Target, the doublecortin domain of Drosophila persimilis serine/threonine-protein kinase GL21140: HRIKFYRNGDRFYPGITIPVSNERYRSFESLYEDLTRLLEENVKIPGAVRTIYDMVGKKITALEELEDGQSYVCSCNNENFKKVDYN

Starting minibinder: DKIIIKRLKKIVFIYLNIIKYLIKKGKNEEAKKYIKELHEKTFNVILSLEAKGLISEEDEIYFENLYEYLAFIFKSLQ

Co-folded model of the target and the binder:
Amino acid sequence: HRIKFYRNGDRFYPGITIPVSNERYRSFESLYEDLTRLLEENVKIPGAVRTIYDMVGKKITALEELEDGQSYVCSCNNENFKKVDYN
Amino acid sequence: DKIIIKRLKKIVFIYLNIIKYLIKKGKNEEAKKYIKELHEKTFNVILSLEAKGLISEEDEIYFENLYEYLAFIFKSLQ
Repeated sequence: HRIKFYRNGDRFYPGITIPVSNERYRSFESLYEDLTRLLEENVKIPGAVRTIYDMVGKKITALEELEDGQSYVCSCNNENFKKVDYN
Repeated sequence: DKIIIKRLKKIVFIYLNIIKYLIKKGKNEEAKKYIKELHEKTFNVILSLEAKGLISEEDEIYFENLYEYLAFIFKSLQ
């Protein structure tokens, strides 16, 4: 599955598309760790990725909830979800 | 925090004046850099204050409108 991840509330960052599979990520937590690393390379974030939302603000809690070709939002620390026009 | 918000609004005022001047002079790529820098200097602080309940509704709306405006002018610049 190829999945795009945005930075919560960031209208300028175009997101990053990565392959997501059980072979690549053994836990949802390991996906958070990788997303933290990848986002830090491209944008300023105030802390680690701790929550993934869909584009309407529903929390995603497991890898199997992620759908191929869809986009999601990475939230750091205890941020509120921001519904904006992502790039 | 009122002190933090006042400081951020001062930064906004300074940057918006620079951005306006650059656009008027046709320096669109420079204007785009300042737009991104203004966002970078304020955005994470505002999100943190929102999460902590340390920002008024009026100031939340102020920054939300700012970022929508910045995104609009950023997309309009070639």

All structures and binding outcomes here are computed predictions, not measurements.

## Candidate 1

Which better describes N44->K + E50->Q: a stronger binder than the starting design, or a weaker one?

Result: A weaker one, by prediction. Binder N44 hydrogen-bonds to the target's R7 and K44 backbone and rests against its P46, while binder E50 forms a salt bridge with target K82. The candidate cannot be placed reliably, but adding positive charge and removing negative charge plausibly suits this basic patch poorly.

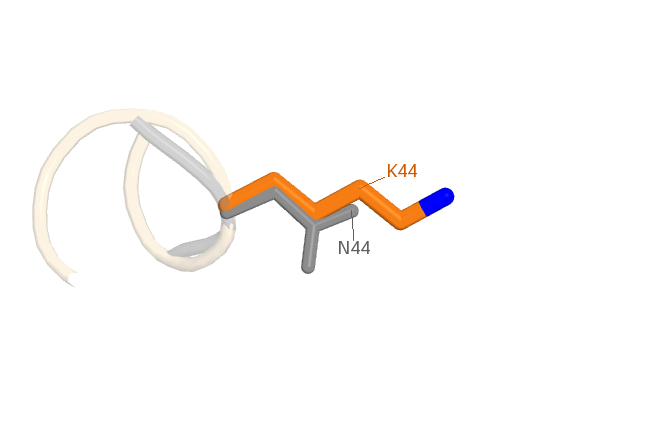
N44->K, old side chain gray and new orange, with the old binder overlaid on the new pose and no target residue (blue elsewhere) near enough to draw. These views use one predicted model apiece and draw its polar contacts as dashes; a bond that most other predictions lack is treated as absent in the text.

## Candidate 2

Does F43->M + E68->K weaken the interaction with the target?

Result: No, the modelled interaction tightens, and this becomes the running best. In helix 2, binder F43 packs against target G9, whereas methionine also reaches R7 and D10, perhaps because it is more flexible. Binder position 68 only grazes target R11 either way, and binder A71 loses its R11 contact. Neither replacement is tested alone.

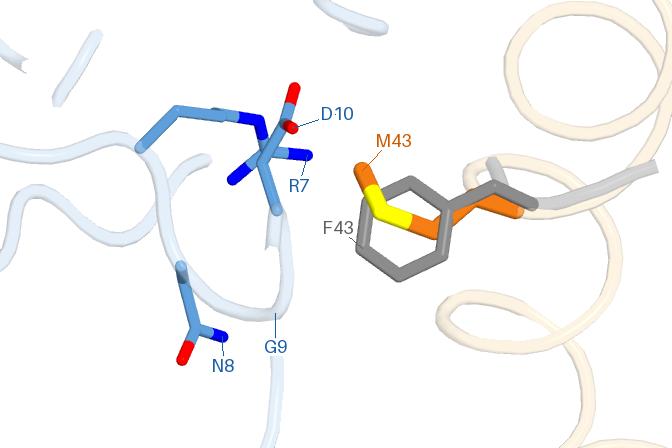
F43->M with target R7, N8, G9 and D10.

## Candidate 3

How does L47->K + Y67->D rate as a modification?

Result: Very harmful to predicted binding. Binder L47 lies against target E79 and K82, while binder Y67 skims target R11. No dependable pose emerges, though a lysine at 47 could sacrifice nonpolar packing and repel target K82.

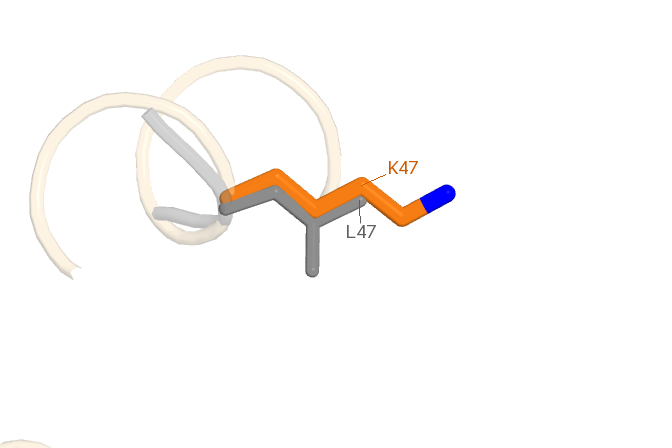
L47->K, with the old binder overlaid on the new pose and no target residue within drawing range.

## Candidate 4

If D1->S + Y67->D were made, would binding suffer?

Result: No, it is expected to improve, and both replacements are kept. In helix 3, aspartate turns a glancing contact with target R11 into a salt bridge, which binder E64 gives up. Binder K36 gains packing against target F12, and binder H39 bonds to the target's G9 backbone. Binder position 1 makes no lasting contact. Since Y67->D appears here too, L47->K is the likelier culprit in candidate 3.

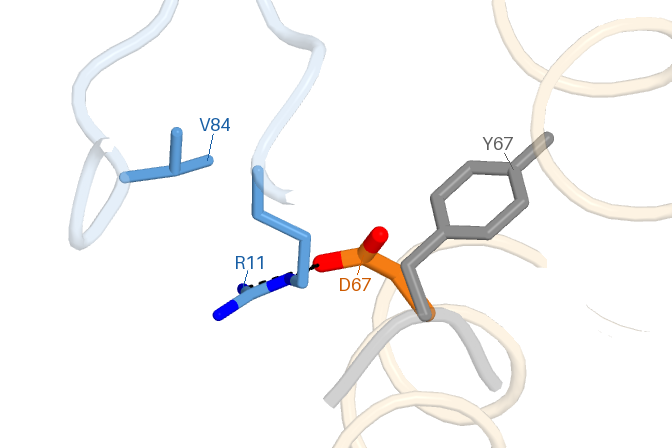
Y67->D with target R11 and V84.

## Candidate 5

Briefly: E64->Q + F74->I and binding?

Result: A large predicted loss. Neutral glutamine forfeits binder E64's salt bridge with target K82. Isoleucine still meets target F12, though perhaps less well than an aromatic ring, and binder M43 slips off target R7. Either replacement could be responsible.

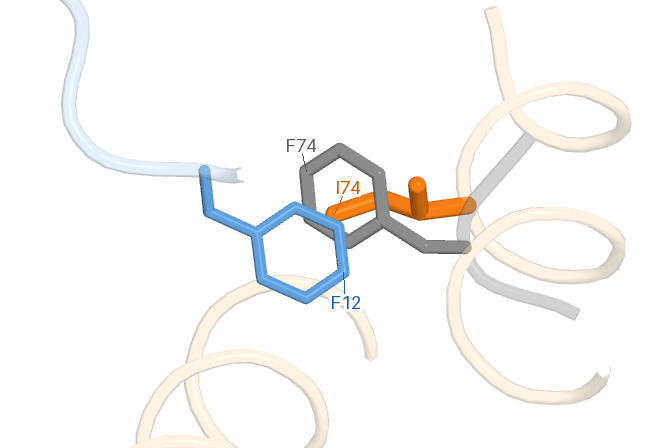
F74->I with target F12.

## Candidate 6

Is N44->F + L47->Q a stronger binder than the running best, or a weaker one?

Result: Far weaker, as modelled, with no trustworthy pose. A phenylalanine side chain cannot reproduce binder N44's hydrogen bonds to the target's R7 and K44 backbone. Polar glutamine may also be a poor substitute for leucine against target E79 and K82.

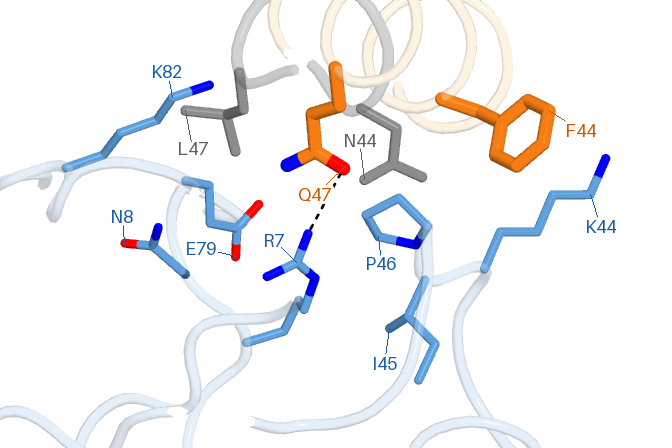
N44->F + L47->Q with target residues including R7, K44, P46, E79 and K82.

## Candidate 7

Does E40->H + M43->Q weaken the interaction?

Result: Yes, the predicted interaction weakens greatly. Binder E40 packs against target K44 and bonds to its backbone; histidine bonds to target D10 instead. Glutamine trades methionine's packing for a bond to the target's G9 backbone, which binder H39 loses. The new hydrogen bonds apparently cannot repay these losses, even with binder E40's like charge near target D10 removed.

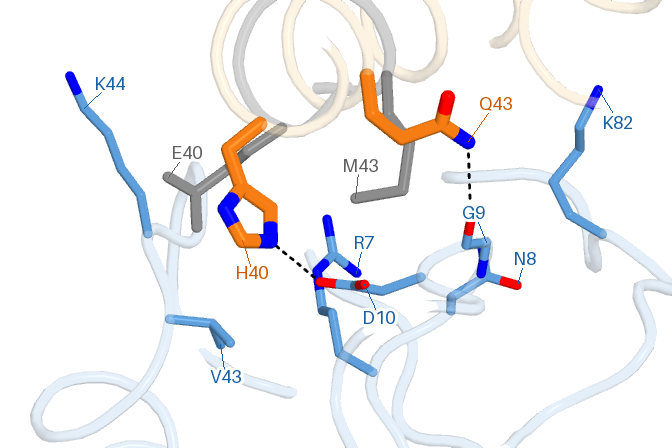
E40->H + M43->Q with target residues including R7, G9, D10 and K44.

## Candidate 8

How would you rate E40->D + E50->T?

Result: Harmful, the prediction suggests. Aspartate stays near the negative target D10 but loses target K44, probably for lack of reach. Threonine gives up the salt bridge to target K82 and merely brushes N80. Binder K36 also leaves target F12, and binder H39 loses its bond to target G9.

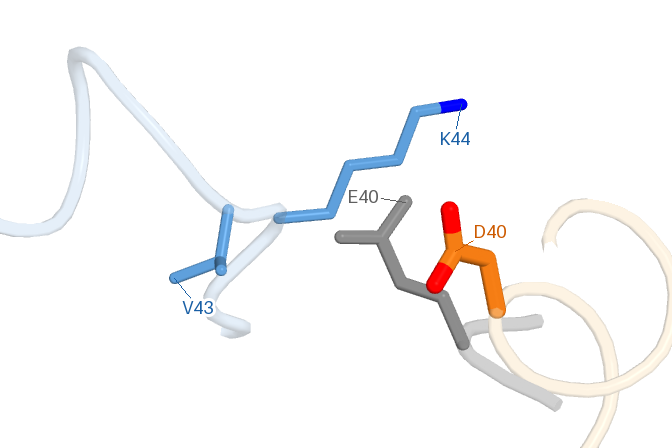
E40->D with target V43 and K44.

## Candidate 9

Would binding suffer with M43->N + L70->Y?

Result: Yes, computed binding suffers. Asparagine bonds to the target's N8 backbone and still touches G9, but lacks methionine's packing against R7 and D10. Binder position 70 hardly meets target F12 either way. Target K82 also exchanges binder E50 and E64 for D67, so the cost may include rearranged salt bridges.

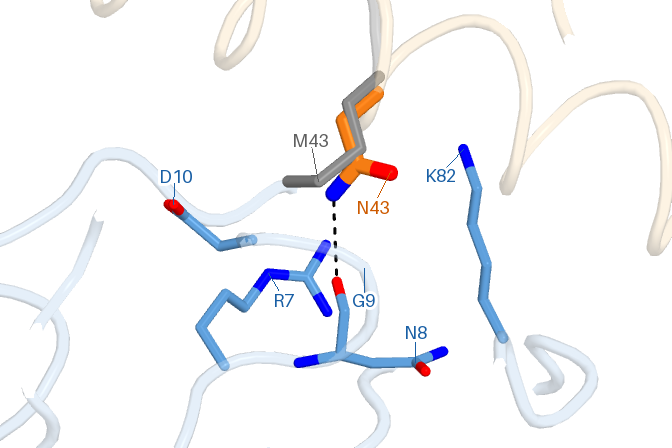
M43->N with target R7, N8, G9, D10 and K82.

## Candidate 10

In brief, what does K20->F + A71->Y do to binding?

Result: It improves predicted binding, giving a new running best. In helix 3, tyrosine spans target R11 and F12, where alanine reaches at most R11, suggesting that the ring fills available space. Binder H39 moves its hydrogen bond from target G9 to D10, and binder E64 switches from target K82 to R11. Position 20, in binder helix 1, has no stable contact, although its contribution cannot be excluded.

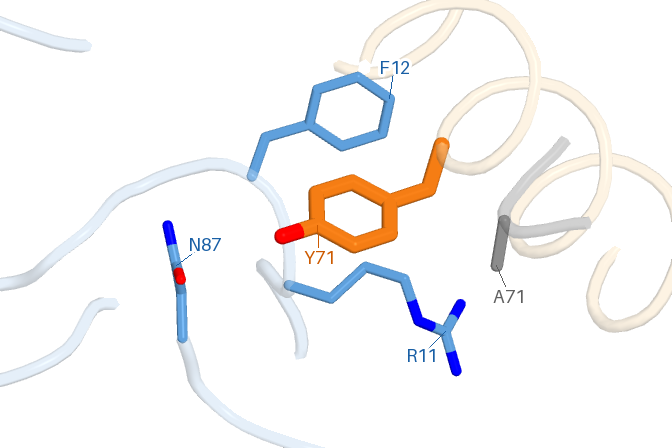
A71->Y with target R11, F12 and N87.

## Candidate 11

Which describes K68->E + F74->K: stronger than the running best, or weaker?

Result: Neither; predicted binding is about equal, and the running best stands. Lysine still lies against target F12, presumably through its hydrocarbon stem, and binder position 68 stays peripheral. Binder E64 and D67 lose their bridges to target R11, and binder I35 leaves target F12. New contacts from binder K36 and E40 to target N42 and V43, respectively, may compensate.

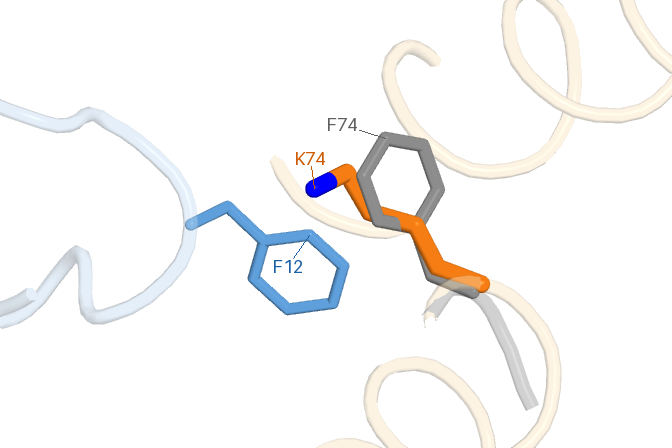
F74->K with target F12.

## Candidate 12

Does H39->V + N44->Q loosen the binder's hold?

Result: Yes, sharply, in the prediction. Valine keeps histidine's contact with target F12 but loses both packing and hydrogen bonding with D10. Glutamine retains the bond to the target's K44 backbone but loses R7 and P46, perhaps because it is too long. Binder M43 also leaves target R7.

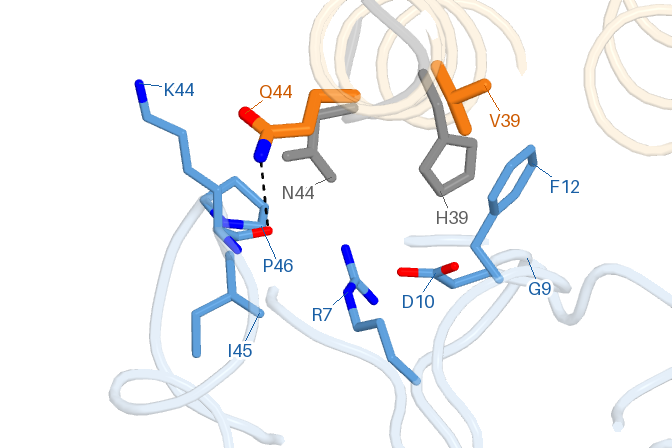
H39->V + N44->Q with target residues including R7, D10, F12, K44 and P46.

## Candidate 13

How does K41->L + E57->K rate for binding?

Result: Beneficial, as computed, and both replacements carry forward. Neither binder position, 41 in helix 2 or 57 in helix 3, touches the target consistently before or after. Binder K36 gains a hydrogen bond to the target's N42 backbone, but direct contacts do not explain the improvement.

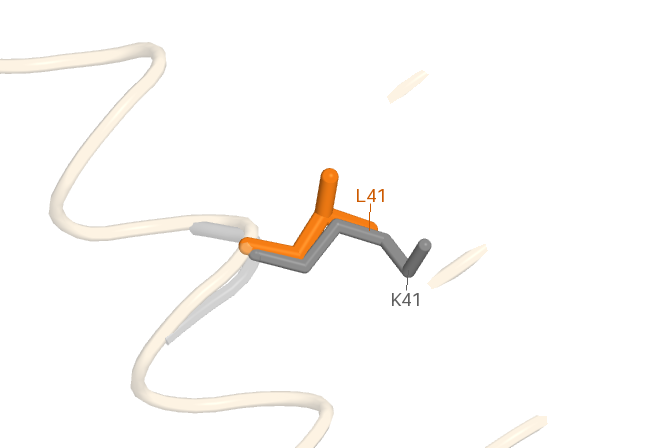
K41->L, with no target residue close enough to show.

## Candidate 14

If E40->H + F74->Y were made, would binding suffer?

Result: Yes, it is predicted to suffer badly. Histidine again abandons target K44, bonding to D10 and touching V43, while tyrosine stays against target F12. Binder K36 shifts from target N42 to F12, binder E64 returns from target R11 to K82, and binder Y71 bonds to target N87. Together with candidates 7 and 8, this suggests that binder E40's grip on target K44 matters, though no candidate isolates it.

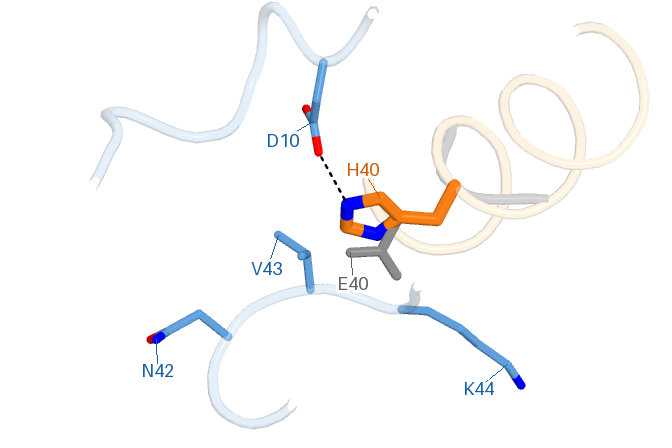
E40->H with target D10, N42, V43 and K44.

## The overall best

Candidate 13 is the overall best, with far better predicted binding than the start. It carries D1->S + K20->F + K41->L + F43->M + E57->K + Y67->D + E68->K + A71->Y.

Its sequence: SKIIIKRLKKIVFIYLNIIFYLIKKGKNEEAKKYIKELHELTMNVILSLEAKGLISKEDEIYFENLDKYLYFIFKSLQ

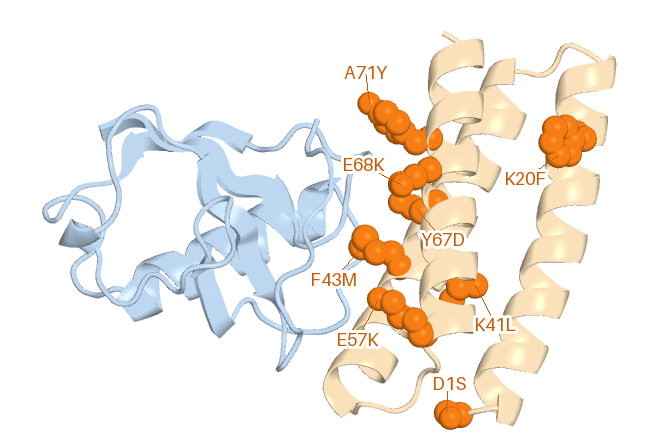
The final complex, target pale blue and binder pale orange, with side chains that differ from the start as orange spheres.

## What this target wants

Binder helices 2 and 3 carry the interface. Because replacements come in pairs, preferences at single positions are inferences.

On helix 2, the predictions favor histidine at 39 to engage target D10 and F12, glutamate at 40 to reach target K44, and asparagine at 44 to link target R7 with the K44 backbone. They also favor flexible, nonpolar methionine at 43 across target R7, G9 and D10, with leucine at 47 and an acid at 50 facing target K82.

On helix 3, they favor acids at 64 and 67 near target R11, and tyrosine at 71 across R11 and F12. Binder I35 and F74 also cover target F12, although lysine at 74 appears tolerable.

The predictions argue against positive charge at binder positions 44 or 47, larger side chains at 44, polar amides at 43, histidine or aspartate at 40, and neutralizing the acids that face target R11 and K82.